# Fitting a nanobody to a Legionella killer protein

How does a binder cover a greasy surface that is studded with acids? At this site on the Legionella prophage maintenance system killer protein, leucine, isoleucine, valine and methionine lie among aspartates and glutamates, on helices and their adjoining loops. Nonpolar groups gain from being shielded from water, while a carboxylate that loses its water needs a polar partner in return.

Target sequence: MSDIEFLSAEQVCDIQKVTLSMAPSSNIGLIEGAVNRIINEYLYNGTSDIFELAALYLIAIAKAHAFPDANKRTAYQAALMFLDLNGIFISESDSLIEITVKAAKGTTNIQEIVKVLKHNTEQMD

Starting nanobody (VHH): QVQLVESGGALVQPGGSLRLSCAASGFTGPILLVRWYRQAPGKEREWVAGMLVRGGITSYEDSVKGRFTISRDDARNTVYLQMNSLKPEDTAVYYCNVWSRDGYWGQGTQVTVSS

Backbone model:
Amino acid sequence: MSDIEFLSAEQVCDIQKVTLSMAPSSNIGLIEGAVNRIINEYLYNGTSDIFELAALYLIAIAKAHAFPDANKRTAYQAALMFLDLNGIFISESDSLIEITVKAAKGTTNIQEIVKVLKHNTEQMD
Amino acid sequence: QVQLVESGGALVQPGGSLRLSCAASGFTGPILLVRWYRQAPGKEREWVAGMLVRGGITSYEDSVKGRFTISRDDARNTVYLQMNSLKPEDTAVYYCNVWSRDGYWGQGTQVTVSS
């Protein structure tokens, strides 16, 4: 069985550097905590659906507050890059932007995010 | 085996232009992030420019903004750095960095800006 390709905390920070070139110092410890929780969901809680794992990246980074003004943009890109690394390409859309805003506010859940991600994949097929 | 081969470094006069190339081969996954760094003698390696391949988002270090342009040719798996209005302080070894599953570095190409 193929291993899932995860984004590391360093890779998330590298994404942030490009999305906001004058970003404040990242608290890498908070990002490491977030990434480790996602990997633990895969390893210990049976979360192996690639779209659920992408949703976990989106939620975790959007809420992490490690990147004050770039959290939503970085979260959005991290989720899409995680999918791309694992063979799934999704175009940008208003629904993806909207669900990322909801994730940052804590007004959505994994299943709603997965539905939006899958919808955007189906439109490309 | 992953390979990154930089080329295009040369000796040029101030105000001149150069185009650096970084040919990438042997990747088994998507290329996600491409970056250029440089290192002058006695200094730490510093970030110059970056591109999120997805969406074409680019960013530049302040001292090169407006003078340098990062770009990519998907068909050839080649990353470029167009350097215009070169200054003596741009003298450095320039390194290509490409991220897919892991990060990879090229061997560097020397750029010298001198009269």

Numbering runs sequentially along each chain, without an antibody numbering scheme. All structures and binding effects here come from computation, not measurement.

At the start, the binder's L52 lies against target I15, V18, Q77 and M81, while its R35, R54 and R101 form salt bridges with target D14, D84 and E5, respectively. Each variant is built on and compared with the parent, meaning the best design so far. Edited residues always belong to the binder, and the residues they touch belong to the target.

## CDR3 and the edges of the site

W99A removes a CDR3 tryptophan that rests on target L7, Q11 and I15. Here is what it does in the model: it lowers affinity. The variant cannot be placed reliably, perhaps because a methyl group covers too little of this surface. The parent stays.

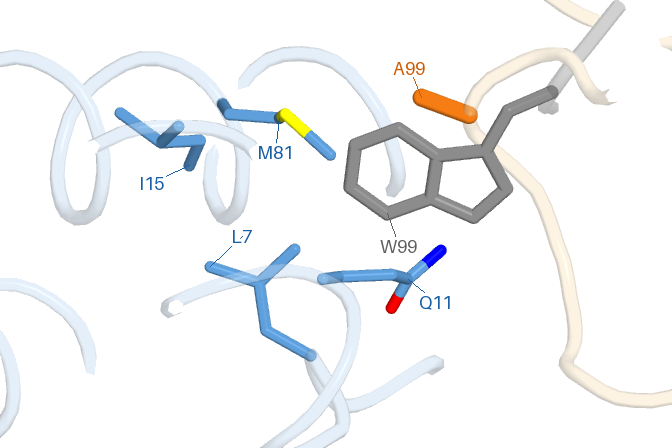
W99A near target L7, Q11, I15 and M81, with the old side chain gray, the new one orange and target residues blue. Here and below, any dashes link polar atoms that lie close in one sampled model; the text follows the consensus of the predictions, so the two can differ.

G55S alters a CDR2 glycine with no consistent target contact. The model reports improved binding, and this variant becomes the parent. The serine only grazes target Q77 and E92, but the binder's R54 settles against D84, while its W99 loses L7 and I15. Serine allows fewer backbone conformations than glycine, so it may help by steadying the loop.

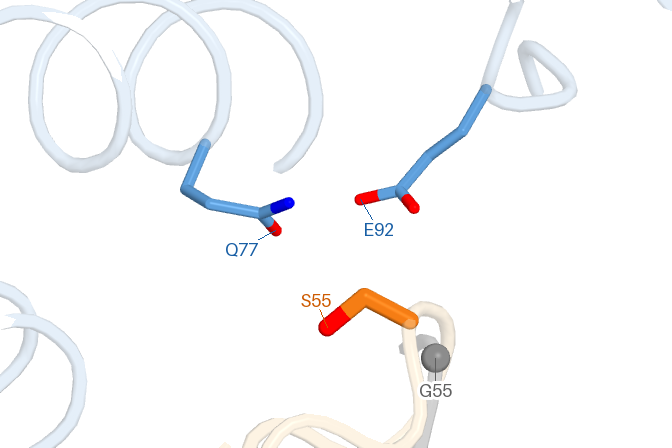
G55S beside target Q77 and E92.

G29F+R101K changes a CDR1 glycine with no lasting contact and the CDR3 arginine paired with target E5. Compared with the parent, it is predicted to enhance affinity, and both edits carry forward. K101 keeps the salt bridge, and F29 lies against E5 and L85. The added nonpolar contact is a plausible cause, though the two edits arrive together and cannot be credited separately.

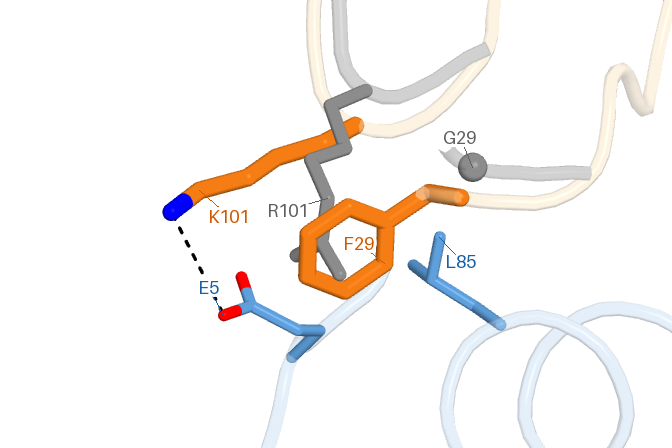
G29F and R101K with target E5 and L85.

## CDR1 and CDR2 across the helices

L33N+G50R+S55T replaces a leucine lying against target D14, a glycine skimming V18 and the serine near Q77 and E92. Per the model, binding moves sharply downward, with no dependable binding arrangement. Arginine may be too large for the glycine's space, and asparagine gives up nonpolar surface, but any of the edits could contribute.

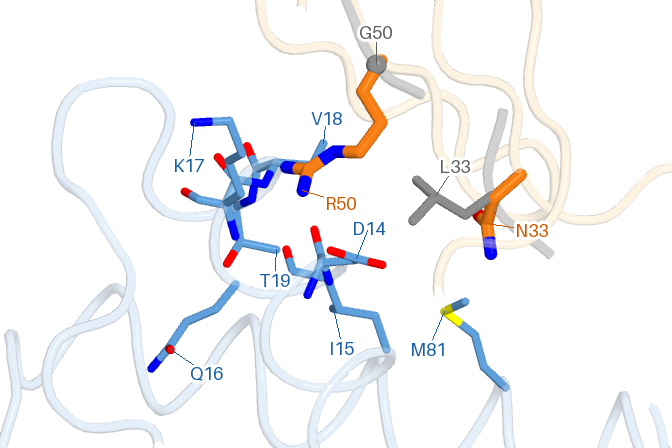
L33N and G50R near target D14, I15, K17 and V18, with the variant laid onto the parent's pose.

F29G+S55G restores two starting glycines, removing the ring against target E5 and L85 and the serine near Q77 and E92. Predicted binding is impaired. Neither glycine holds a contact, and the binder's W99 loses a hydrogen bond that it makes to D14 in the parent. This variant is simply the start plus R101K, so the lysine alone does not reproduce the parent's gains.

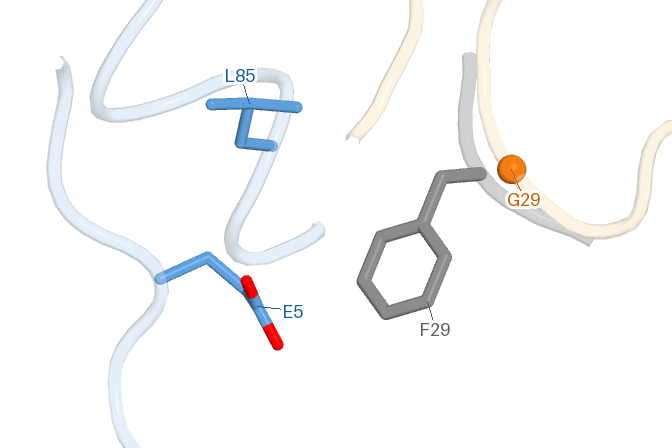
F29G beside target E5 and L85.

F29W+G50S+S55G enlarges the ring against target E5 and L85, adds a side chain near V18 and removes the serine by Q77 and E92. In a word, the prediction is worse. W29 and S50 keep their predecessors' partners, while G55 brushes E92. Elsewhere, binder I57 gains V18, W47 loses K17, and W99 gains L7 but loses its bond to D14. These mixed changes offer no clear explanation, although S55G is shared with the previous variant.

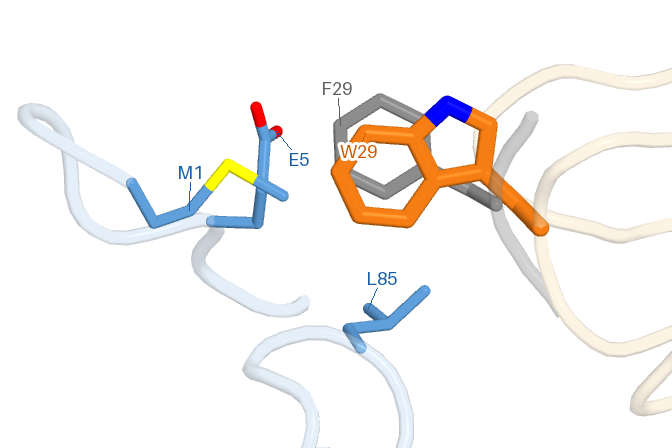
F29W with target M1, E5 and L85.

G50K+R54N changes the glycine near target V18 and the arginine that contacts F89 and forms a salt bridge with D84. In the model, this greatly lowers affinity, and no convincing complex emerges. Asparagine is shorter than arginine and uncharged, while lysine again puts a long side chain at position 50. Either could be responsible.

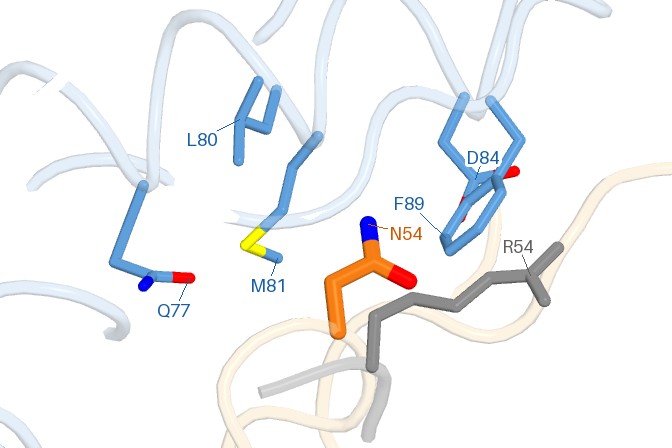
R54N near target L80, M81, D84 and F89, with the variant laid onto the parent's pose.

## Around target Q11, D14 and D84

W99K+S100Y replaces the tryptophan that lies on target Q11 and hydrogen-bonds to D14, along with a serine lightly touching Q11 and L85. The computed result is severely impaired binding, with the binder's position left uncertain. Lysine might seem a natural partner for D14, but the binder's R35 already serves that acid in the starting design. The tyrosine may also crowd the loop.

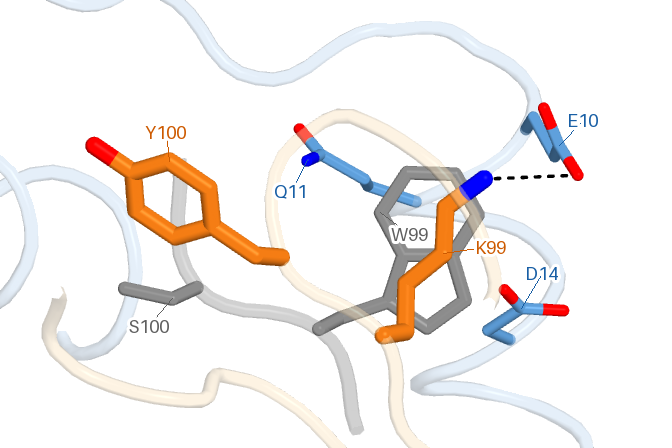
W99K and S100Y near target E10, Q11 and D14.

R54G+S55F removes the side chain engaging target D84 and F89 and puts a ring in place of the serine near Q77 and E92. It is predicted to reduce affinity greatly. The model finds no reliable fit. Glycine can supply neither the salt bridge nor arginine's contact surface, and the neighboring phenylalanine evidently does not compensate.

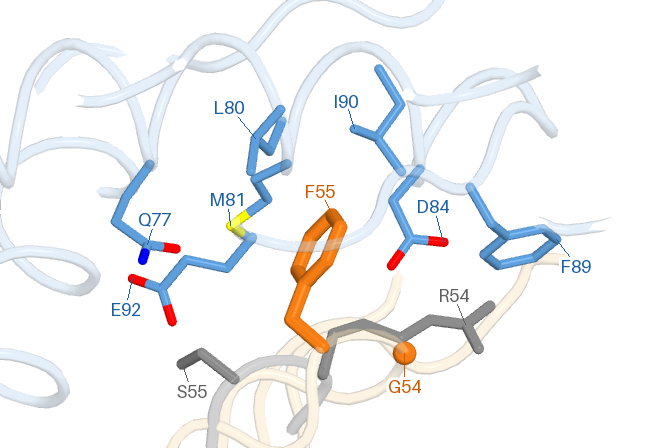
R54G and S55F near target Q77, D84, F89 and E92.

R54Y+W99K changes both the arginine at target D84 and F89 and the tryptophan at Q11 and D14. Modelled binding falls far below the parent's, and the complex is poorly defined. With contacts altered in two separate loops, this variant cannot tell us what each edit costs.

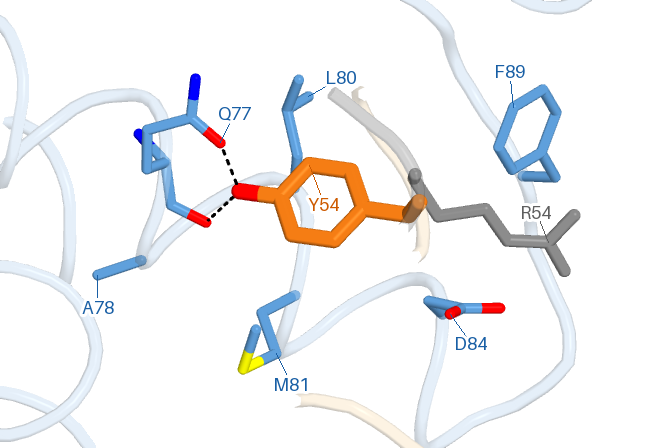
R54Y near target Q77, L80, M81, D84 and F89.

L32W+M51V replaces a CDR1 leucine nestled against target M81, D84 and L85, and a CDR2 methionine that just reaches V18. Binding is computed to be badly impaired, and no trustworthy arrangement remains. The indole may be too bulky for the leucine's place, though M51V could also disturb CDR2.

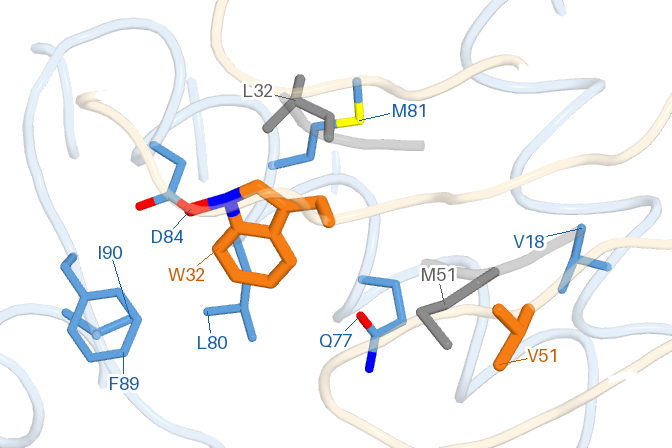
L32W and M51V with target V18, M81, D84 and F89.

R54Y now appears alone, replacing the arginine against target D84 and F89. The prediction, in brief, is much worse. Again the binder finds no definite position, so this edit is damaging even without W99K. Tyrosine has a hydroxyl, but it lacks the charge, and its rigid ring may hold that hydroxyl in the wrong place for D84.

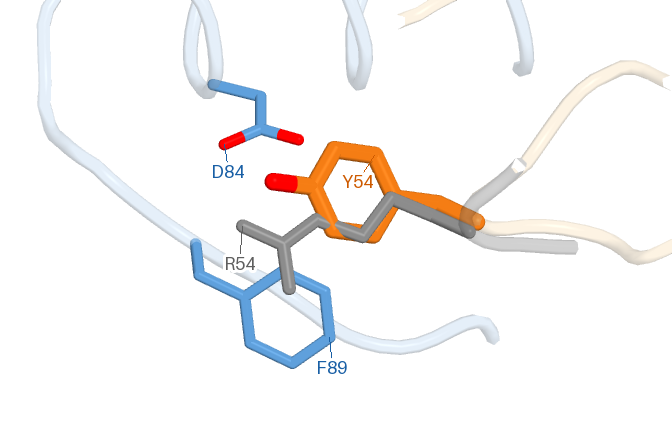
R54Y beside target D84 and F89, with the variant laid onto the parent's pose.

L33Q+R54S+S59P changes the leucine at target D14, the arginine at D84 and F89, and a serine touching V18 and S21. Its modelled effect is to lower affinity steeply, leaving the docking unresolved. Losing R54 is a likely contributor, but glutamine adds polarity and proline removes a backbone hydrogen-bond donor, so the cause stays open.

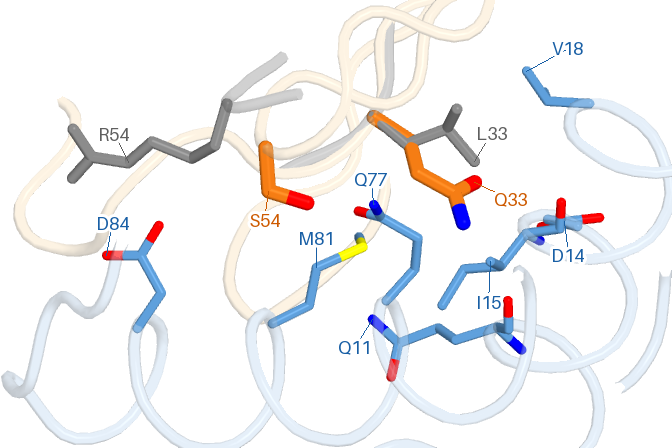
L33Q and R54S near target D14, I15, V18 and D84, with the variant laid onto the parent's pose.

W99A is tried on the present parent, where the tryptophan contacts target Q11 and bonds to D14. The model gives heavily impaired binding. A99 makes a backbone hydrogen bond to Q11, but binder F29 loses E5 and binder I57 loses Q77. These distant losses suggest that so small a residue lets the whole nanobody shift.

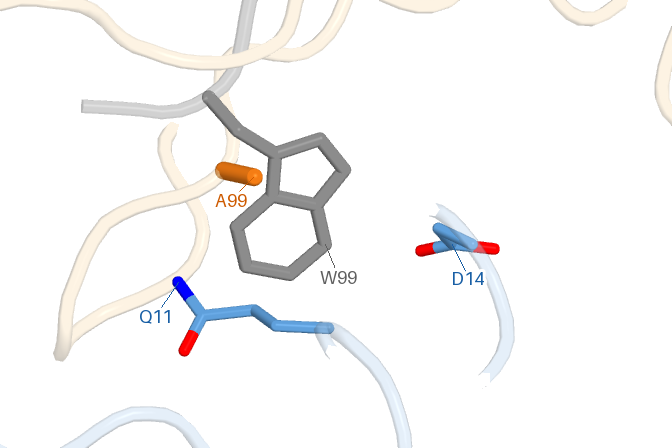
W99A beside target Q11 and D14.

## The surface around target M81 and L85

F29E+L32F replaces the ring against target E5 and L85 and the leucine against M81, D84 and L85. Relative to the parent, it is expected to reduce affinity sharply. No binding geometry is well supported. Glutamate would bring a negative charge close to E5, and phenylalanine may fit the leucine's space poorly.

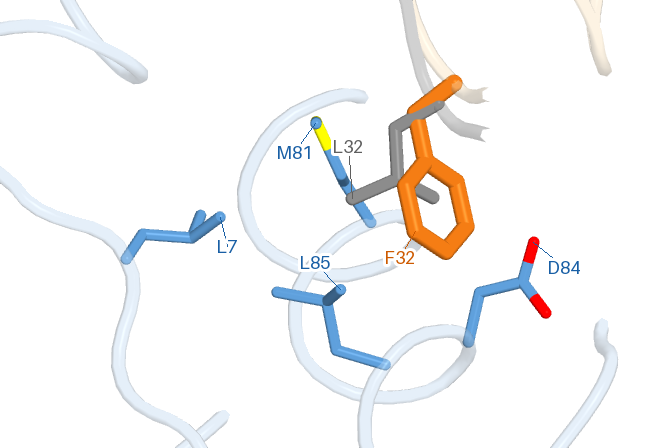
L32F near target L7, M81, D84 and L85.

R54H puts histidine in place of the arginine at target D84 and F89. Per the model, binding moves downward, though less steeply than with R54Y. H54 touches L80, D84 and F89 and hydrogen-bonds to D84 and the I90 backbone. Binder L33 gains V18, S59 bonds to the V18 backbone, W47 trades K17 for M22, and W99 loses its bond to D14. Histidine is usually neutral, so its hydrogen bonds probably replace the salt bridge only in part.

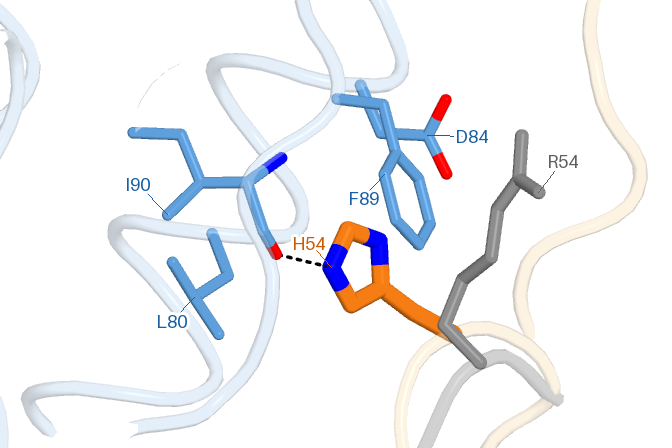
R54H with target L80, D84, F89 and I90.

F29L+L32Y swaps the aromatic residue at target E5 and L85 for leucine, and the leucine at M81, D84 and L85 for an aromatic. Binding is predicted to be strongly impaired. Y32 keeps the same partners, but L29 makes no persistent contact and binder P30 loses D84. The tyrosine may displace CDR1, or leucine may fall short at position 29.

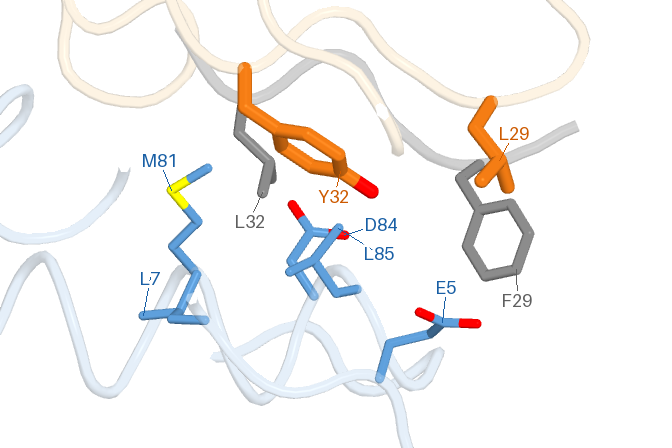
F29L and L32Y with target E5, M81, D84 and L85.

L33I+L52I+W99V changes the leucine at target D14, the leucine at I15, V18 and Q77, and the tryptophan at Q11 and D14. In a word, the prediction is better, and this variant becomes the parent. I33 keeps D14 and adds I15, while I52 keeps V18 and Q77 and trades I15 for M81. V99 only brushes Q11 and D14, and binder I57 loses Q77. The branched side chains may fit the helices better as a set, but none is tested alone. In this company, position 99 does not need tryptophan.

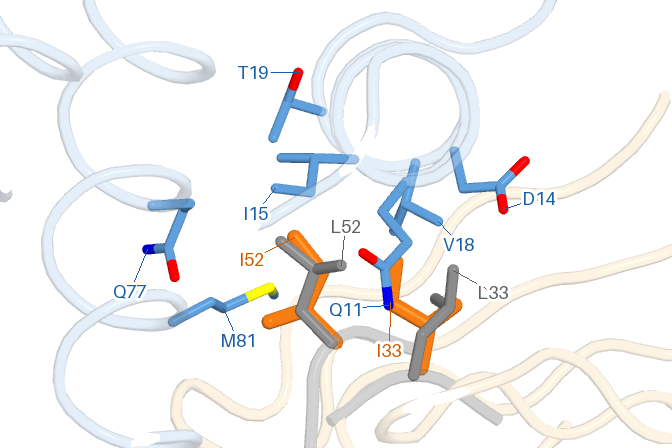
L33I and L52I with target D14, I15, V18, Q77 and M81.

L32V shortens the leucine that now rests on target M81 and L85. In the model, it lowers affinity greatly, and the binder can no longer be placed with confidence. Valine branches closer to the backbone and probably cannot reach as far. Since the variants with larger rings here also fare poorly, albeit with other edits present, this spot seems to suit leucine's particular shape.

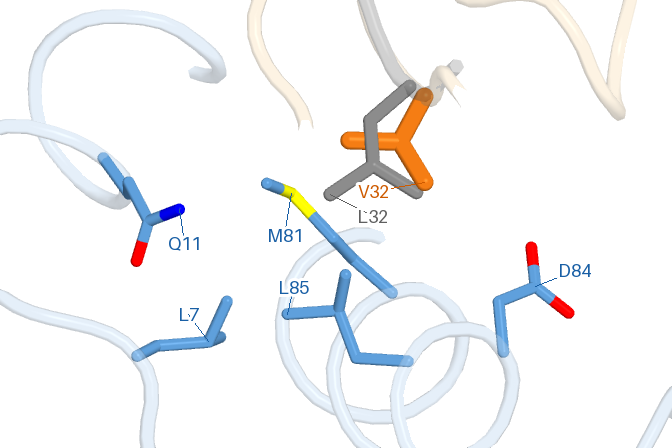
L32V near target L7, Q11, M81 and L85.

## The whole interface

The best design carries G29F+L33I+L52I+G55S+W99V+R101K. It is predicted to bind far better than the start, with moderate confidence in the modelled interface.

Final sequence: QVQLVESGGALVQPGGSLRLSCAASGFTFPILIVRWYRQAPGKEREWVAGMIVRSGITSYEDSVKGRFTISRDDARNTVYLQMNSLKPEDTAVYYCNVVSKDGYWGQGTQVTVSS

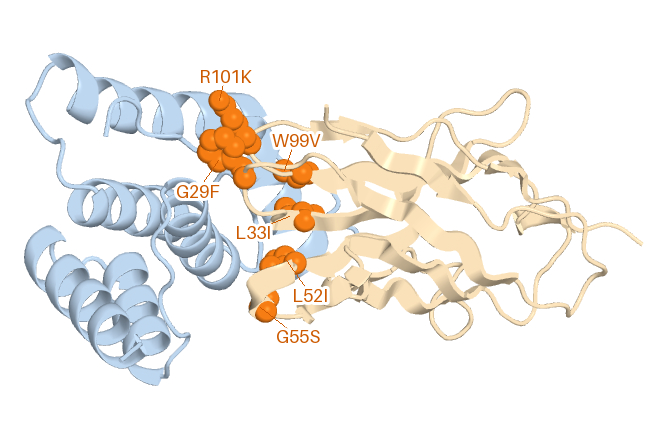
The final complex, with the target pale blue, the binder pale orange and side chains that differ from the start as orange spheres.

## What this target wants

The predictions favor medium-sized aliphatic side chains over the helices. The binder's L32 covers target M81 and L85, I33 meets D14 and I15, and I52 spans V18, Q77 and M81, with I57 and S59 also on V18. At the edge, F29 and P30 add cover for L85, and S55 is preferred to glycine.

The target's acids are matched by positive charges: binder R35 with D14, R54 with D84 and E92, and K101 with E5. The evidence is strongest for R54, since both single replacements weaken predicted binding, whereas R35 is never varied. Binder S100 and K101 also make backbone hydrogen bonds to target Q11.

The predictions argue against replacing R54, shortening L32 to valine or reducing position 99 to alanine, although valine at 99 is accepted alongside I33 and I52. On weaker evidence from combined edits, they also disfavor rings at 32, polar residues at 33, long basic side chains at 50, lysine at 99 and an acid at 29.